User: The surface this nanobody covers is a mostly helical face of a bacterial DUF1844 domain-containing protein, along with some loop residues. How does the binder sit on it?

Target sequence: MTDDKKAHTEDAGGKPQTSGSPPLPTINFATFIFSLNSSALVQLGMMEDPMTGQKTKNLPMAKQTIDVISMLEEKTRGNLDGDEAAMIKNILYDLRILYVKEKG

Starting binder: QVQLVESGGGLVQPGGSLRLSCAASGFNFDAYVMYWVRQPPGKGLEWVSGIQPVNGYSIYADSVEGRFTIIRDNDKKMVYLQMTSLKTEDTAVYYCAKGYSLLSRRDIKYEGQGTQVTVSS

The predicted pose of the binder on its target:
Amino acid sequence: MTDDKKAHTEDAGGKPQTSGSPPLPTINFATFIFSLNSSALVQLGMMEDPMTGQKTKNLPMAKQTIDVISMLEEKTRGNLDGDEAAMIKNILYDLRILYVKEKG
Amino acid sequence: QVQLVESGGGLVQPGGSLRLSCAASGFNFDAYVMYWVRQPPGKGLEWVSGIQPVNGYSIYADSVEGRFTIIRDNDKKMVYLQMTSLKTEDTAVYYCAKGYSLLSRRDIKYEGQGTQVTVSS
Repeated sequence: MTDDKKAHTEDAGGKPQTSGSPPLPTINFATFIFSLNSSALVQLGMMEDPMTGQKTKNLPMAKQTIDVISMLEEKTRGNLDGDEAAMIKNILYDLRILYVKEKG
Repeated sequence: QVQLVESGGGLVQPGGSLRLSCAASGFNFDAYVMYWVRQPPGKGLEWVSGIQPVNGYSIYADSVEGRFTIIRDNDKKMVYLQMTSLKTEDTAVYYCAKGYSLLSRRDIKYEGQGTQVTVSS
């Protein structure tokens, strides 16, 4: 048995969750980067697309999303708090490893 | 100073329910995935669940899937673990923890004293 954990959304089977989707997150640097991270993971096939419930790869899009995160890290250097800097660095590290593995 | 303060543990019968709470302070809560981990008596740490700060996306250990729900409140900097259908094997000290990835559990950090959950007849 692999130790892969199931993904679990907050909207699974929920009614009435108002608009049928989660509340919009507070927008700040960290939540924005996590949103991009989630998109990259979906595009890498690591997470289910919340619209379809399926895992599908789009490696060109995944690379583009990773490059956007990388550009943001560079443009914000020296202007992040310690936790934000550590978060974006670790997200990029993990995404780059996953991208190389999936590419092949 | 990073603080993670767990509460809500107690003694409960098999089949019962319990809600654990974790109050976080001293760090940018939005920059972290939050986790629950547990330590059963005489055993090592065991990962239970994790939740990222956006979209409520969460994952669970197979042993608790369908019985436990992890919840976070970013405004209050709180994490909860709603436990139902409790079993004797859920007996453990439960810790709140932080890290960077739902899928990679490297660098998971816990700081608090934990909260004891005992499931016993």

Advisor: All structures and binding outcomes here are computed, not measured. Numbering runs sequentially along each chain, without an antibody scheme.

Binder V33, P53 and V54 gather around target F34, while binder Y57 and L103 rest against target M47 and M46, respectively. Binder N28 and Y32 hydrogen-bond to target D83, and binder Q52 to target S38. Binder Y100 and R106 lie along the target's helical stretch from A86 to D94. This starting design is the current lead.

User: If A31V+Y57F+S58T goes into the binder, is the complex more or less stable?

Advisor: Less stable, by prediction. Binder A31 nestles against target D83 and M87, whereas valine meets target A30 in a shifted pose. Binder F57 still touches target M47, and position 58 has no lasting contact either way. Binder N55 gains a hydrogen bond to target S38, but those from binder N28 to target D83 and binder D30 to target N28 disappear, which may outweigh the gain.

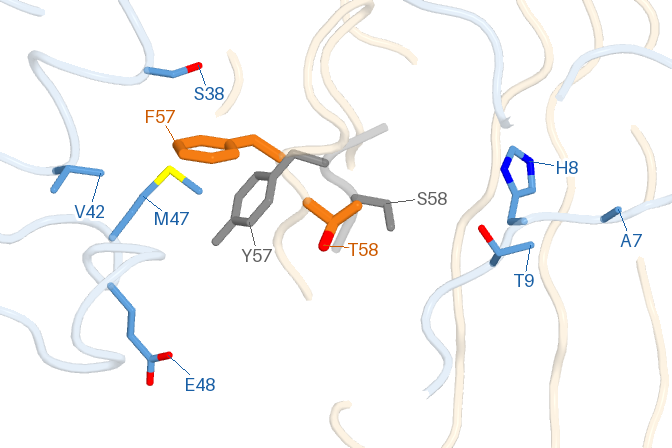
Y57F+S58T near target S38, V42, M47 and E48, with old side chains gray, new ones orange and target residues blue. These views use one predicted model apiece and draw its polar contacts as dashes; the text counts only contacts that most of the models share.

User: True or false: A31L+Q52M+S58T binds less tightly than the current lead.

Advisor: True, it is predicted to bind far less tightly. No reliable pose emerges, so the new contacts are unknown. Leucine may be too bulky for alanine's place beside target D83 and M87, and methionine is poorly suited to replacing glutamine's hydrogen bond to target S38.

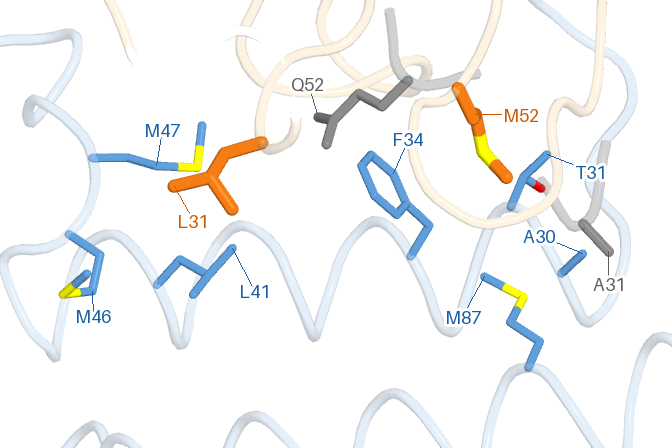
A31L+Q52M with target residues including A30, F34, L41 and M87.

User: Does A31D+Y57R+S58G leave binding unchanged?

Advisor: No, predicted binding goes down, and the candidate's placement is uncertain. In the lead's arrangement, aspartate would bring a negative charge beside target D83, and arginine would replace the ring against nonpolar target M47 with a charged group. Either mismatch could contribute, as could glycine's flexibility.

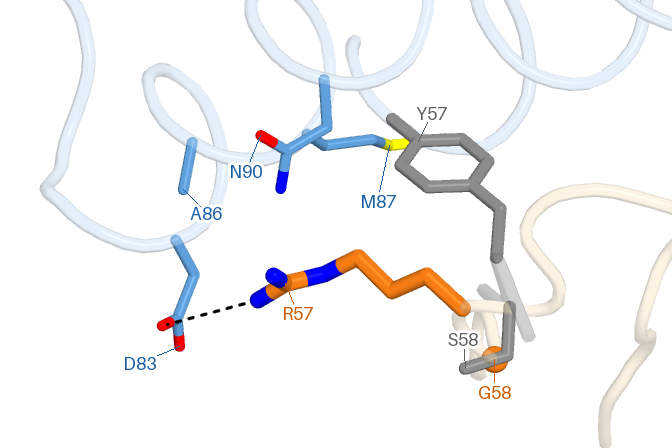
Y57R+S58G with target D83, A86, M87 and N90, the old binder overlaid on the new pose.

User: Is Q52M+V54I+Y57F a poorer binder than the current lead?

Advisor: Yes, it is expected to be poorer, with no dependable structure to inspect. All three substitutions make the binder more hydrophobic. That probably sacrifices the hydrogen bond to target S38, and isoleucine may crowd the spot where valine fits against target P25, T31 and F34.

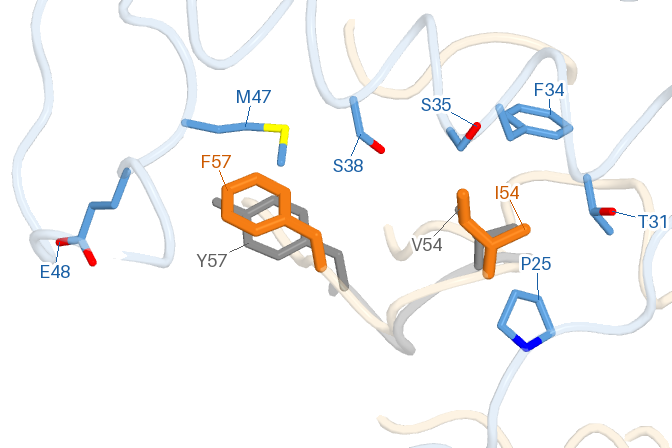
V54I+Y57F with target residues including P25, T31, F34 and M47.

User: What happens when the binder carries N28S+I59Y+Y100H?

Advisor: Binding probably deteriorates, and the predicted loss is large. In the lead, binder Y100 lies across target A86, M87 and N90, which a smaller, more polar histidine may cover poorly. Binder N28 bonds to target D83 through its backbone, something serine could in principle retain, and binder I59 has no persistent contact. The new pose is too uncertain to test these ideas.

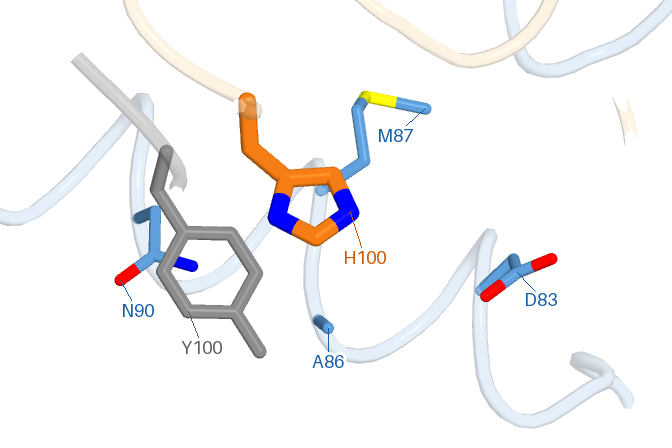
Y100H with target D83, A86, M87 and N90.

User: Evaluate V33Y+G56Y: better binder, worse binder, or equivalent?

Advisor: A far worse binder, as modelled, with no settled pose. Binder V33 sits against target F34, where a tyrosine ring may not fit. Binder G56 makes no regular contact, but replacing a glycine can restrict the shapes its loop can adopt.

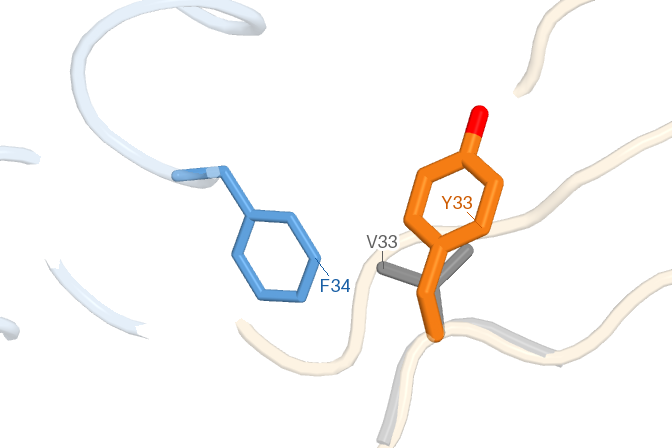
V33Y with target F34, the old binder superimposed on the new pose.

User: Would A31I+V54I+S58T make the complex more or less stable?

Advisor: Much less stable, according to the prediction. Binder A31 already touches target D83 and M87, and binder V54 touches target P25, T31 and F34. Enlarging both may overfill occupied space, though no trustworthy structure shows a clash.

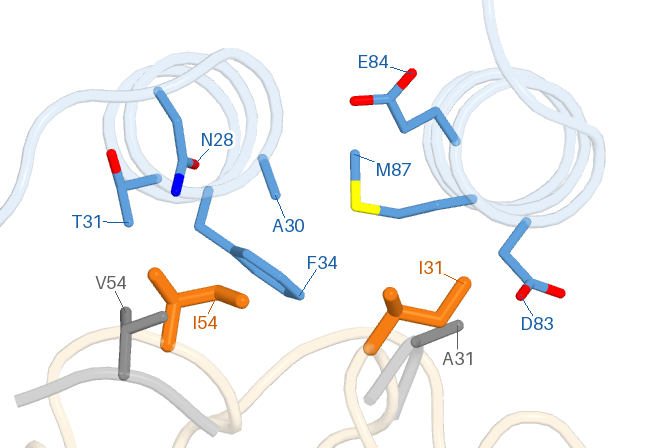
A31I+V54I with target residues including T31, F34, D83 and M87, the old binder overlaid on the new pose.

User: True or false: F27N+S58N+R106S binds less tightly than the current lead.

Advisor: True, computed binding is weaker, and the pose is unresolved. Binder R106 hydrogen-bonds to target N90, lies against Y93 and forms a salt bridge with D94. Serine has neither that reach nor that charge, making it a plausible cause. Binder F27 only grazes target D83 and binder S58 has no stable contact, although changing them could act indirectly.

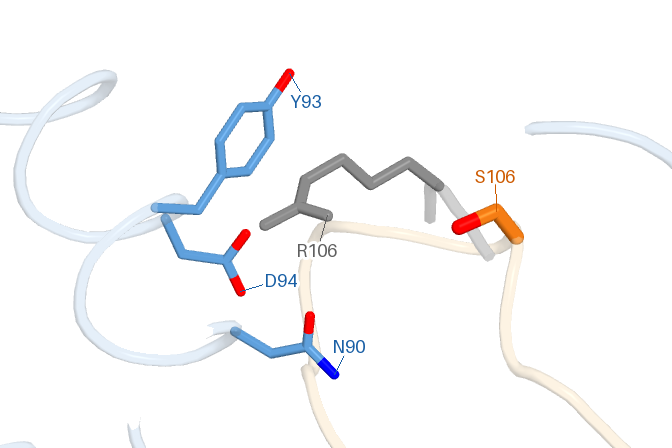
R106S with target N90, Y93 and D94.

User: Does binding stay the same with A31I+Q52M?

Advisor: No, predicted binding falls sharply, and the candidate cannot be placed reliably. It again combines extra bulk beside target D83 and M87 with the loss of a polar partner for target S38. Both are reasonable suspects, but their effects cannot be separated.

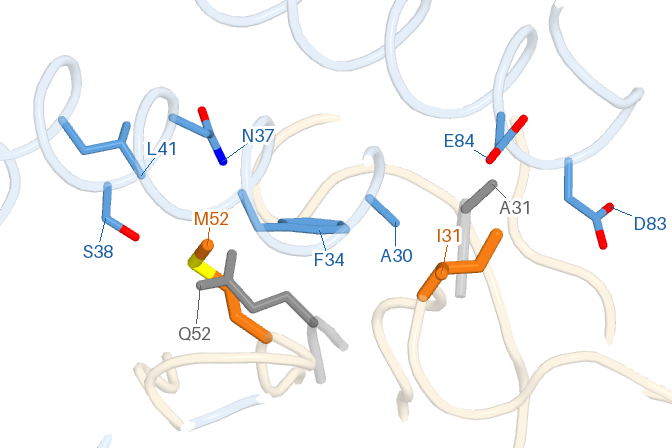
A31I+Q52M with target residues including F34, N37, S38 and D83.

User: Is R105Q+R106F a poorer binder than the current lead?

Advisor: Yes, poorer by prediction, with its new contacts undetermined. Binder R105 has no consistent target partner. Phenylalanine at binder position 106 could conceivably lean on target Y93, but it cannot reproduce arginine's hydrogen bond to target N90 or its charge pairing with D94.

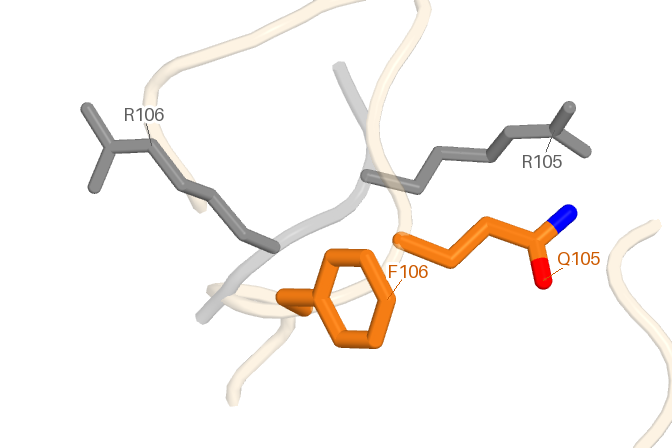
R105Q+R106F, the old binder overlaid on the new pose, with no target residue near enough to draw.

User: What does N28D+D30S+V54N do to binding?

Advisor: It probably weakens binding, the prediction suggests, without yielding a clear pose. Aspartate at binder position 28 could repel target D83. Serine may be too short to keep the hydrogen bond from binder D30 to target N28, and asparagine puts a polar amide where valine meets nonpolar target P25 and F34.

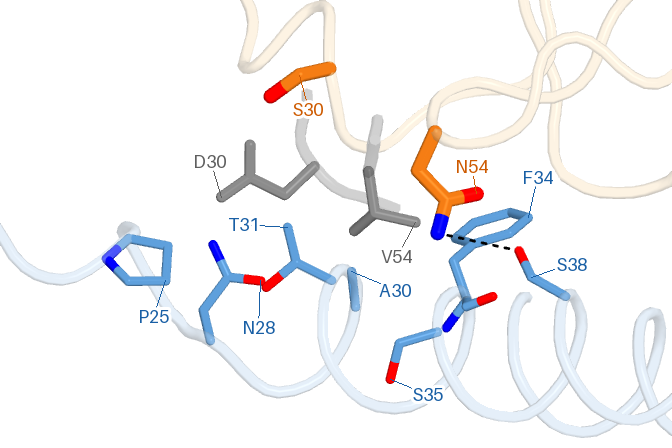
D30S+V54N with target residues including P25, N28, T31 and F34.

User: Evaluate Y100M+R106W: better, worse, or equivalent?

Advisor: Far worse in predicted binding. The substitutions remove both the ring over target A86, M87 and N90 and the positive charge facing target D94. The resulting geometry is uncertain, but hydrophobic bulk alone seems a poor replacement along this helix.

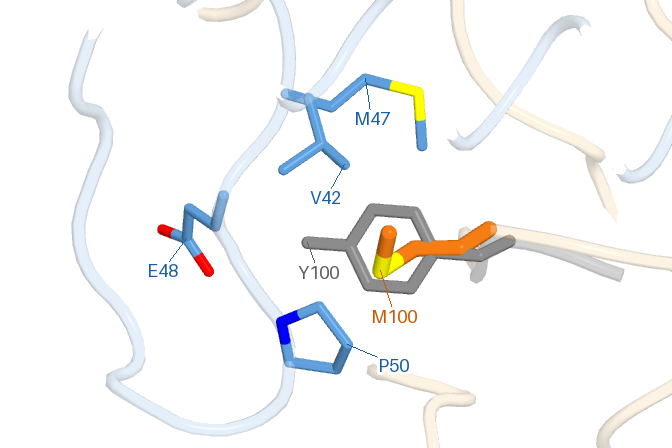
Y100M with target V42, M47, E48 and P50, the old binder superimposed on the new pose.

User: With D30N+Y57F, is the complex more or less stable?

Advisor: Less stable, as computed. The binder moves, and its F57 reaches target S38, V42 and P50 as well as M47. Binder Y100 gains a hydrogen bond to target D83, and binder L103 meets target L98. However, binder N30 lacks aspartate's bond to target N28 and only brushes T31, while binder N28 and A31 lose their hold on target D83. The new contacts apparently fail to compensate.

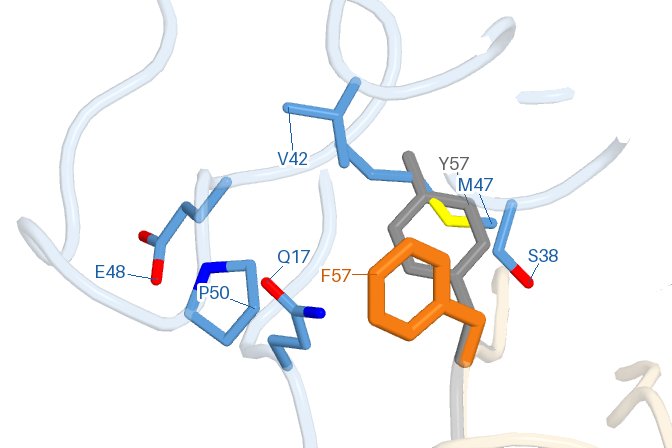
Y57F with target residues including S38, V42, M47 and P50, the old binder overlaid on the new pose.

User: True or false: I59R+S101F+R106A binds less tightly than the current lead.

Advisor: True, and by a wide predicted margin, with no convincing pose. Alanine cannot supply arginine's interactions with target N90, Y93 and D94. Binder S101 only skims target D94, and phenylalanine offers that carboxylate no polar partner. Binder I59 has no regular contact, so the effect of replacing it is unclear.

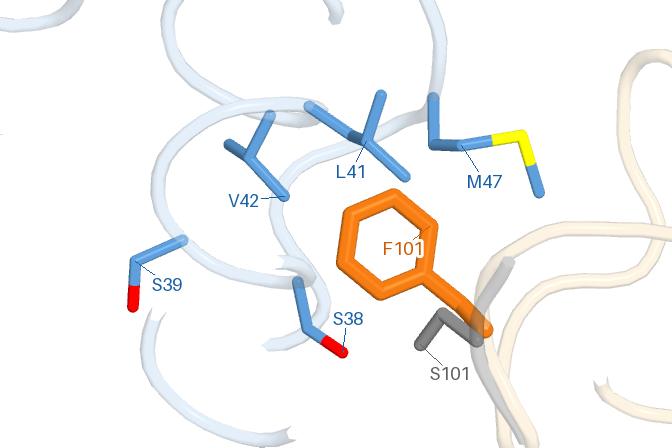
S101F with target S38, S39, L41, V42 and M47, the old binder overlaid on the new pose.

User: Does Q52E+Y57F+S101Q leave binding unchanged?

Advisor: No, predicted binding goes up greatly, and this candidate becomes the current lead. In a shifted pose, binder E52 hydrogen-bonds to target N37 as well as S38. Binder Q101, longer than serine, also bonds to target N37 and rests against L41 and D94. Binder F57 extends its contact from target M47 to S38 and V42, and binder N55 gains a bond to target S38.

The amide of target N37 can both donate and accept hydrogen bonds, so glutamate and glutamine plausibly suit it. No substitution is isolated here, and Y57F also appears in candidates predicted to be weaker, so the credit belongs to the combination.

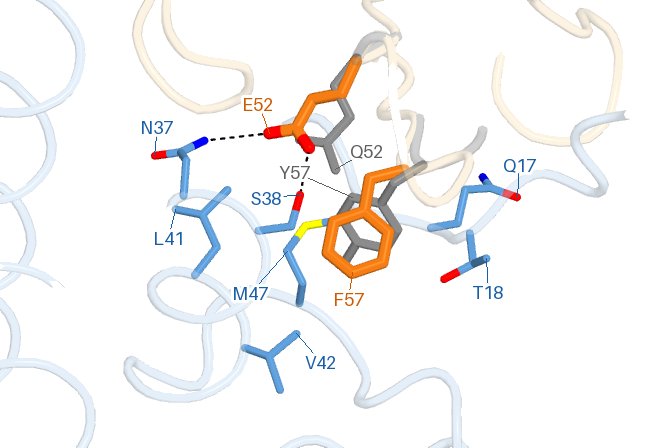
Q52E+Y57F with target residues including N37, S38, V42 and M47, the old binder superimposed on the new pose.

User: What happens when that lead also carries S58T+D107G?

Advisor: Binding probably improves, according to the prediction, so both substitutions join the current lead. Binder position 58 just grazes target M47 before and after. Glycine gives up aspartate's faint contact with target N90, while neighboring binder R106 gains a hydrogen bond to that residue's backbone. Removing an adjacent negative charge or loosening the loop may help the arginine settle, though threonine could also contribute.

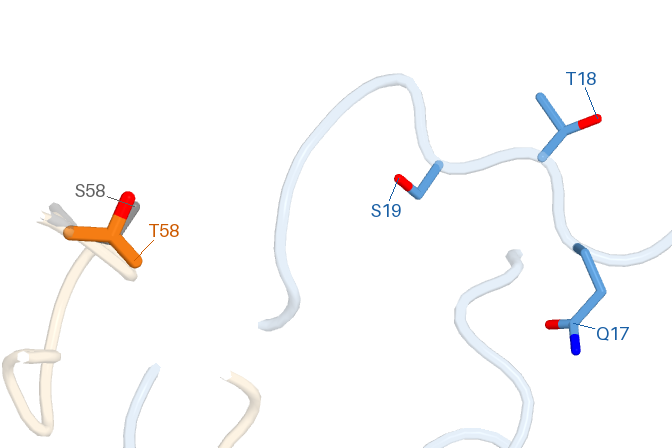
S58T with target Q17, T18 and S19.

User: Evaluate D30G+Y32M: better, worse, or equivalent?

Advisor: Far worse, as modelled, so the current lead stays. Glycine loses aspartate's hydrogen bond to target N28 and its contact with T31. Methionine lacks tyrosine's hydroxyl, loses the bond to target D83 and only brushes F34. As the binder shifts, its A31 leaves target D83 and M87, and its V54 leaves target P25. A new bond from binder S104 to target D94 seems insufficient to offset this.

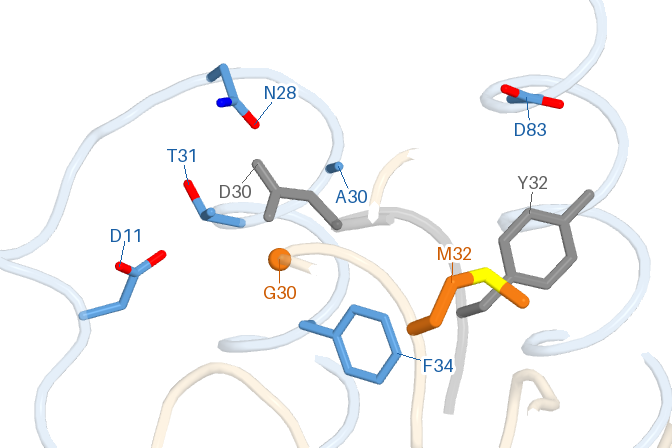
D30G+Y32M with target residues including N28, T31, F34 and D83.

User: Which design is best overall, and what does this target want from a binder?

Advisor: The best carries Q52E+Y57F+S58T+S101Q+D107G. It is predicted to bind far better than the start, with a confidently modelled interface.

Final binder: QVQLVESGGGLVQPGGSLRLSCAASGFNFDAYVMYWVRQPPGKGLEWVSGIEPVNGFTIYADSVEGRFTIIRDNDKKMVYLQMTSLKTEDTAVYYCAKGYQLLSRRGIKYEGQGTQVTVSS

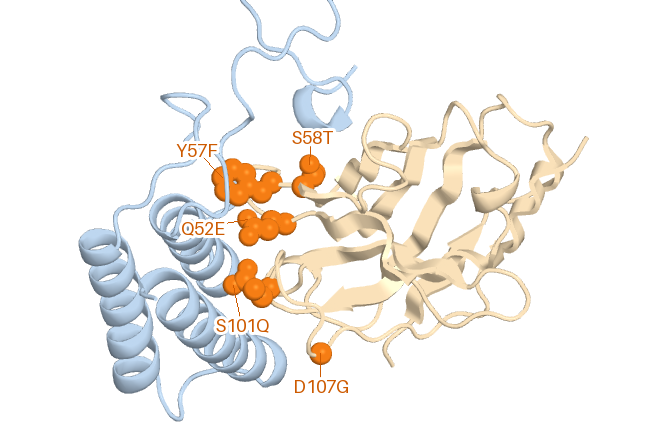
The final complex, with the target pale blue, the binder pale orange and side chains that differ from the start as orange spheres.

The predictions favor hydrogen-bonding partners for target N37 and S38, supplied by binder E52, N55 and Q101. Beside them, nonpolar binder F57, L102 and L103 cover the target patch formed by L41, V42, M46 and M47, while compact binder V33, P53 and V54 surround target F34.

They also favor keeping binder D30 for target N28, and binder N28, a small A31 and Y32 around target D83. Farther along that helix, they prefer aromatic binder Y100 and long, positive R106, which pairs with target D94 and has glycine beside it in the best design.

Candidates fare worse in the predictions when they enlarge binder position 31 or 33, put methionine at 52, or replace binder D30, Y32, V54, Y100 or R106. Those substitutions all come with others, so each warning is an inference. Together they suggest extending polar contacts while preserving the existing ones, and avoiding extra bulk where the binder already fits closely.